Q: The site centres on a methionine in a target helix, with a phenylalanine and prolines in nearby loops. The target is a bacterial TIGR04076 family protein, and the binder is a 69-residue helical minibinder.

Target sequence: MQARITVIKKAFHQDIIVKYFPERLGQAGVCSVFEEDQTFVVDGPFPSKPDGFCDWAWTDIHKVVALTMMGANPTPGTQFSCCSDGLRPVTFRIQRIEE

Starting binder: SKDFPERMAEAFAEMTPDQARHMVFIVEDYLAELEALARGGDKDSADFLAEHQPRADKLLAELRRELFN

Predicted structure:
């Protein structure tokens, strides 16, 4: 069983930084670990974190990856998940690879 | 091609006991979330449960007897 994980959006909540941490505005930006359109292929049925994947993001999305591999998705073909970073979240698309 | 209960059975057969115990909770939580969505009117969730839940629940019951004794 395999899945493809794609970085589809890197967000930055500048409005939150401006309101609560304006002194950090010059240091803040999108996540520096992932690049947009970066892809990973992971092997199941109980997937391990691929090299270069953020540890926190992996903890956040691991269950969606495993469920996607088993075909546990009511709508065909696409699952979305994100890391739990409240200021610069990264959104992933998770797809089961057909054999 | 294989459906969800068939893929689930194959996945569990390749797991260690610790991985399988963890995966049982993941699948049970997911099915519970679909039940809540279906009660709220989500058609895709209701259709998925009607098609697959009886077989998935039977497999989960068998796994729990083996993994949590």

How do they fit together?

A: Every structure and binding effect here is computed, and none is measured. The binder's first two helices meet that methionine, Met70, and the second also lies against the target's Phe46 and Leu67. The third reaches the target loop from Ala72 to Pro74. Each round mutates the template, meaning the best design so far.

Q: After F4Y, how well does the binder bind?

A: Probably less well than before, so the template stays. In the binder's first helix, Tyr4 touches the target's Met70, Gly71 and Ala72 just as Phe4 does, but binder Met8 loses Met70. The added hydroxyl finds no hydrogen bond to the target and may disturb the local packing.

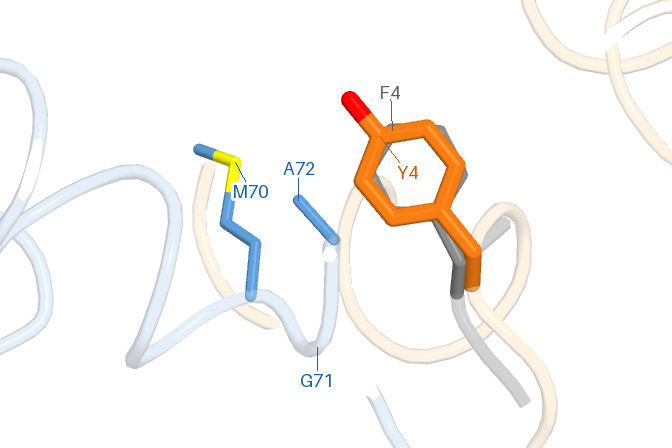
F4Y beside the target's Met70, Gly71 and Ala72, with the old side chain gray, the new one orange and target residues blue. The close-ups each come from a single predicted structure, whose polar contacts are dashed; only those that persist from model to model count as bonds in the text.

Q: Before I order D44Y, does it hurt binding?

A: No, it is predicted to be essentially neutral, and it is not kept. Like the aspartate, Tyr44 in the third helix touches target Pro74, and it adds a hydrogen bond to the backbone of target Asn73. However, binder Phe48 loses both of those residues, so gain and loss may cancel.

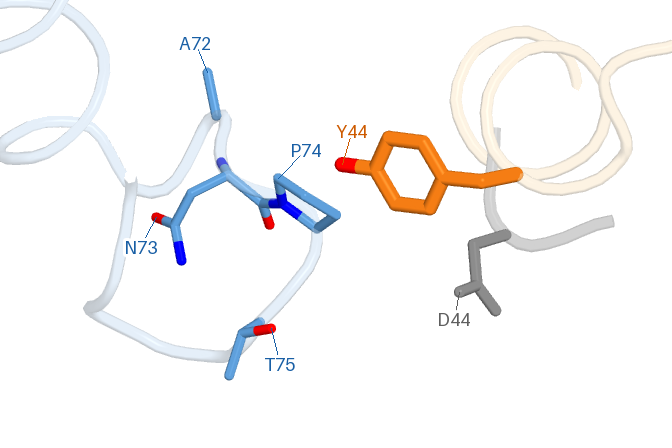
D44Y beside the target's Ala72, Asn73, Pro74 and Thr75.

Q: What happens to affinity when H22Y and M23F go into the second helix?

A: Predicted affinity falls, and both are dropped. Tyr22 keeps the histidine's contact with target Phe46. Phe23 holds the target's Phe46 and Ala66 but trades Met70 for His62, and binder Met8 also loses Met70. A rigid ring may fit here less well than a flexible methionine, though the mutations cannot be judged separately.

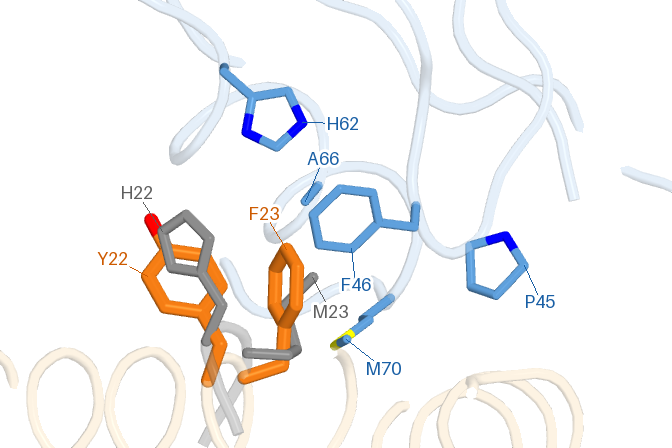
H22Y and M23F with the target's Pro45, Phe46, His62, Ala66 and Met70.

Q: Is L34M an improvement?

A: No, modelled binding is neither better nor worse, so Leu34 stays. Either hydrophobic side chain reaches from the second helix to target Pro74.

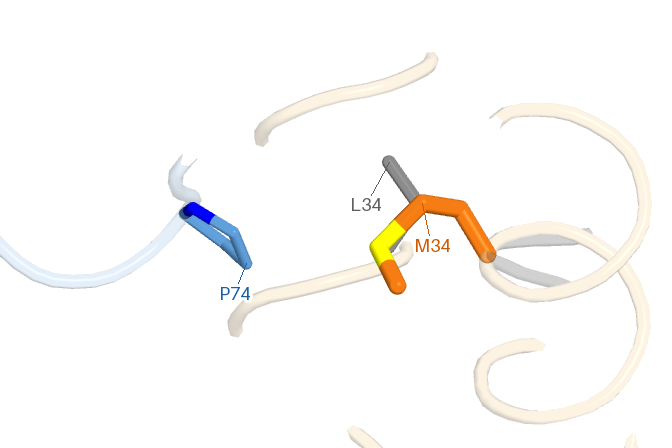
L34M next to the target's Pro74.

Q: I need a binder at least as good as the template. Does L34A clear that bar?

A: Yes, it matches the template in the prediction, without replacing it. Ala34 no longer reaches target Pro74, and binder Phe48 loses target Asn73. With leucine, methionine and alanine faring alike, this position seems to contribute little.

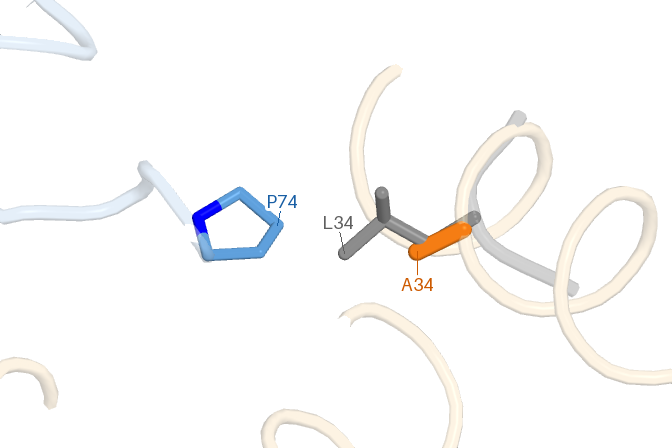
L34A with the target's Pro74.

Q: What is the expected effect of F48P?

A: Essentially none, and the template is unchanged. Phe48, in the third helix, rests on the target's Ala72, Asn73 and Pro74, whereas proline only grazes Pro74. Proline also tends to disrupt helices, so the tolerance suggests that this design depends little on the ring's contacts.

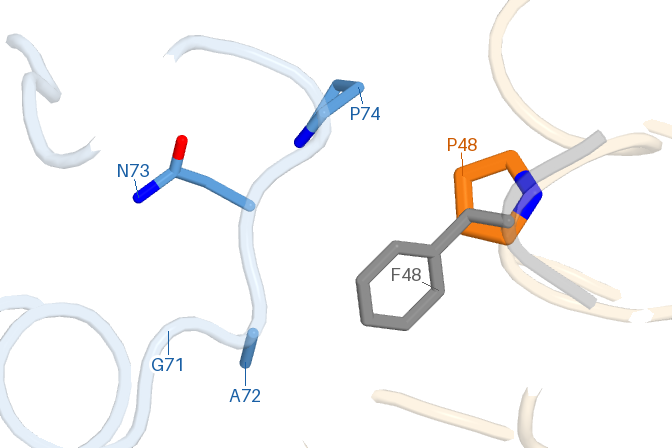
F48P beside the target loop from Gly71 to Pro74.

Q: How well does the binder bind with Y30H?

A: Probably better than before, and this becomes the template. His30, in the second helix, keeps tyrosine's packing against the target's Leu67 and Ala72 and its hydrogen bond to the Ala72 backbone. It adds a hydrogen bond to target Asn73, while binder Val27 comes to touch target Met70. The smaller ring, with nitrogens that can donate or accept hydrogen bonds, may suit this loop and let the helix settle closer.

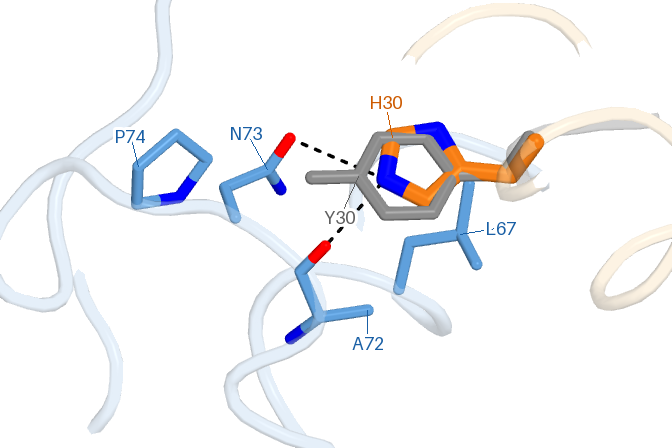
Y30H among the target's Leu67, Ala72, Asn73 and Pro74.

Q: Would E14K hurt binding?

A: No, it comes out essentially neutral in the prediction and is left out. Glutamate and lysine both lean on target Pro45 from the first helix. That contact probably uses the side chain's hydrocarbon portion, leaving the charge unimportant.

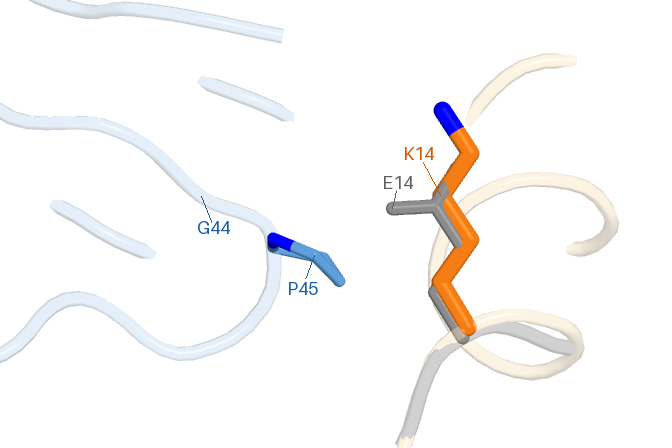
E14K near the target's Gly44 and Pro45.

Q: What do A11R and V27N together do to affinity?

A: Predicted affinity falls sharply, and neither is kept. In the template, Ala11 nestles against the target's Met1, Pro45 and Met70, and Val27 also touches Met70. The variant has no reliably predicted binding arrangement, so its contacts are unknown. Placing a charge and a polar amide against a hydrophobic patch is plausibly costly, but either mutation could be responsible.

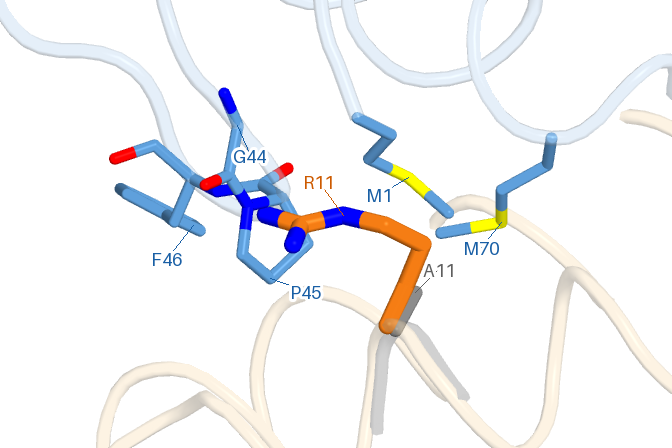
A11R, with the variant laid onto the earlier design's pose, near the target's Met1, Gly44, Pro45, Phe46 and Met70.

Q: Does R7E with F48V improve binding?

A: No, it is a predicted regression, so the template stands. Arg7, in the first helix, touches the target's Met70 and Arg96 and forms a salt bridge with its Glu98, despite the like charge of Arg96. Glu7 keeps the packing and pairs with Arg96 instead. Val48 retains only target Pro74.

Elsewhere, the binder's Asp29 and Glu33 gain salt bridges to target Lys63, but Val27 loses Met70, and His30 touches Asn73 without hydrogen bonding to it. The new charge pairs apparently fail to offset the losses.

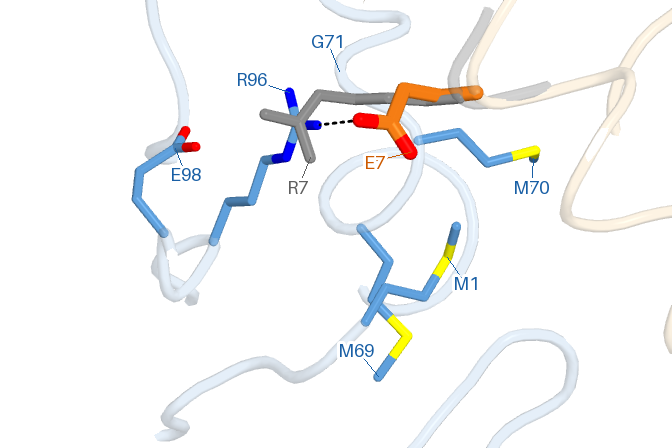
R7E with the target's Met1, Met69, Met70, Gly71, Arg96 and Glu98.

Q: Does A11M at least match the template?

A: Yes, it is predicted to surpass it, and it is carried forward. Met11 keeps alanine's contacts with the target's Met1, Pro45 and Met70 and extends to Met69. A longer, flexible, uncharged side chain probably fills hydrophobic space that alanine leaves empty.

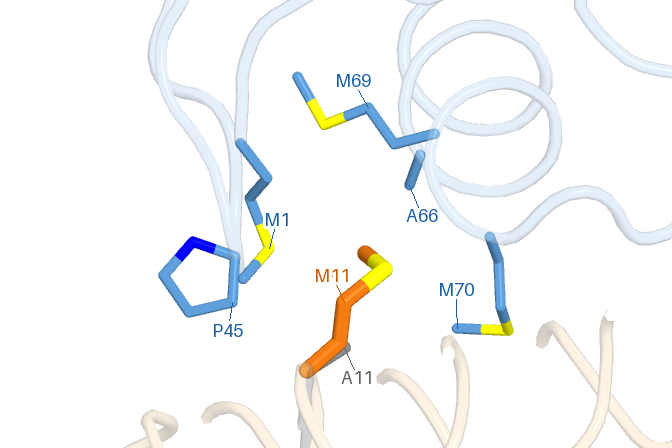
A11M among the target's Met1, Pro45, Ala66, Met69 and Met70.

Q: What should I expect from M23G with V27G?

A: They are expected to diminish binding greatly, and both are discarded. Met23 covers the target's Phe46, Ala66 and Met70, and Val27 adds to the cover on Met70, while neither glycine holds a steady contact. The first helix rearranges too: Met11 leaves target Met1 for Phe46 and Ala66, and Arg7 leaves target Arg96 and Glu98 for Met1. Lost hydrophobic packing and a floppier second helix could both contribute.

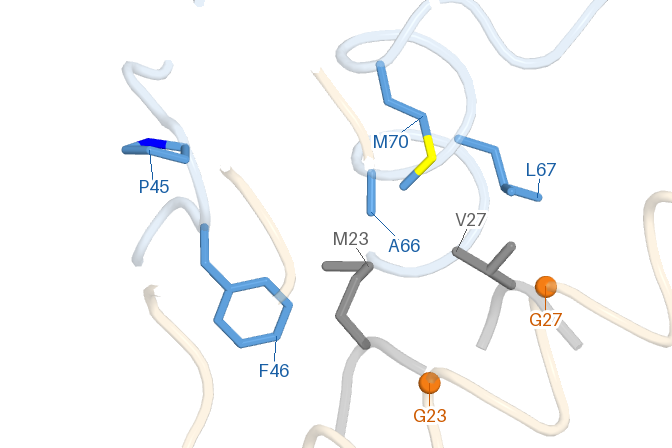
M23G and V27G facing the target's Pro45, Phe46, Ala66, Leu67 and Met70.

Q: How well does the binder bind after A50E?

A: Probably about as well as before, and Ala50 stays. Neither side chain makes a lasting target contact from this spot in the third helix, which likely explains the indifference.

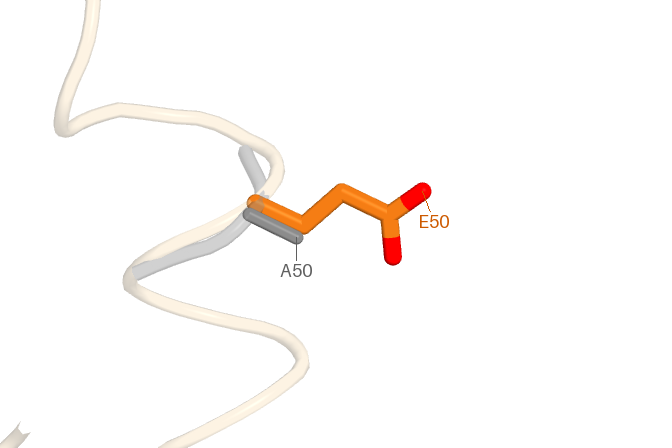
A50E, with no target residue close enough to be drawn.

Q: Before F48W goes on an order, does it hurt binding?

A: Yes, predicted binding suffers, so Phe48 remains. Trp48 keeps phenylalanine's contacts with the target's Ala72, Asn73 and Pro74 and adds a hydrogen bond to the Asn73 backbone, but binder Asp44 loses Pro74. Since proline is tolerated here in an earlier template, excess bulk seems a likelier problem than missing contact.

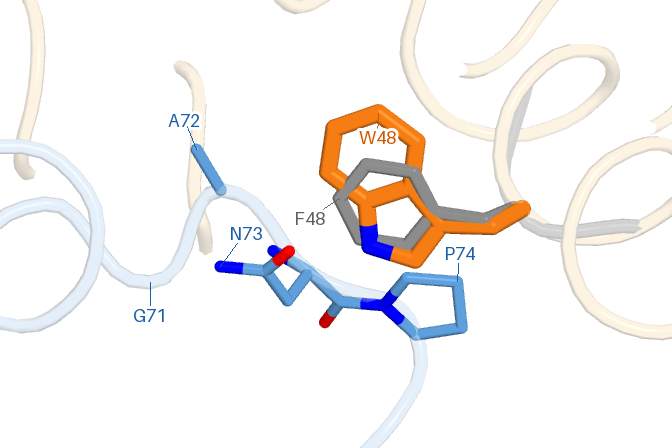
F48W against the target loop from Gly71 to Pro74.

Q: What happens to affinity with Q19E and H22E?

A: Computed affinity rises, and the pair enters the template. Both second-helix positions touch target Phe46 before and after, so the contacts do not explain the gain. The negative charges might complement the target's surface around His62 and Lys63, but no salt bridge appears, and neither mutation can take the credit alone.

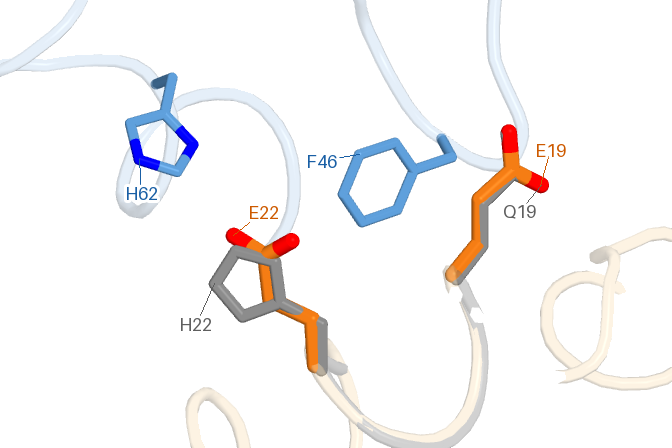
Q19E and H22E near the target's Phe46 and His62.

Q: Is R7E with E19D an improvement?

A: No, the prediction is a regression, and both are left out. Glu7 again exchanges the salt bridge to target Glu98 for one to Arg96, while the shorter Asp19 still touches target Phe46. Both variants containing R7E fare worse, which casts suspicion on it, but it never appears alone.

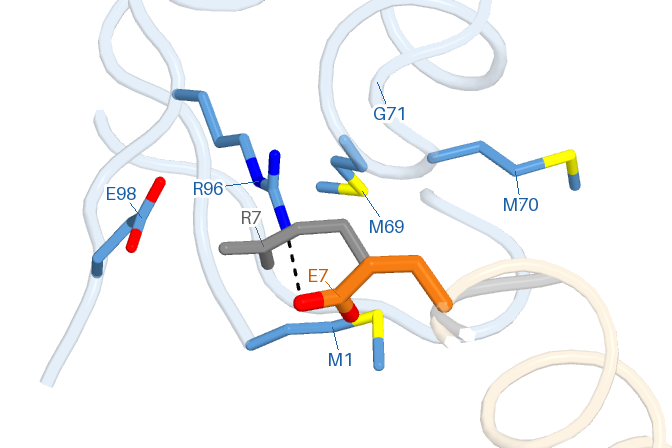
R7E beside the target's Met1, Met69, Met70, Gly71, Arg96 and Glu98.

Q: Which design is best overall?

A: The one combining Y30H, A11M, Q19E and H22E. It is predicted to bind far better than the starting binder, with a confidently modelled interface.

Final binder: SKDFPERMAEMFAEMTPDEAREMVFIVEDHLAELEALARGGDKDSADFLAEHQPRADKLLAELRRELFN

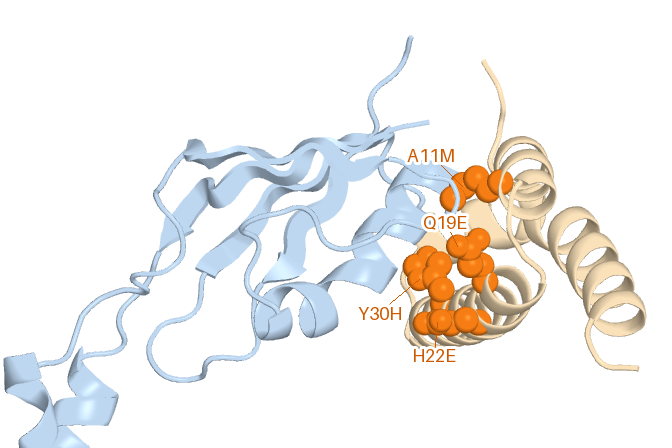
The whole final complex, with the target pale blue, the binder pale orange and side chains that differ from the start as orange spheres.

Q: What does this target want from a binder?

A: The predictions favor hydrophobic cover around the target's Met70, supplied by the binder's Phe4, Met8, Met11, Met23 and Val27, with methionine preferred over alanine at position 11. They favor histidine at binder position 30, hydrogen bonding to the target's Ala72 and Asn73, and glutamates together at 19 and 22 beside target Phe46. Arg7, paired with target Glu98, looks safest left in place. Binder positions 14, 34, 44 and 50 tolerate the substitutions tried.

The predictions argue most strongly against the polar pair at 11 and 27 and the glycine pair at 23 and 27. They also disfavor tyrosine at 4, tryptophan at 48, and Tyr22 combined with Phe23. A new hydrogen bond or salt bridge does not by itself improve predicted binding, particularly when neighbouring packing is lost.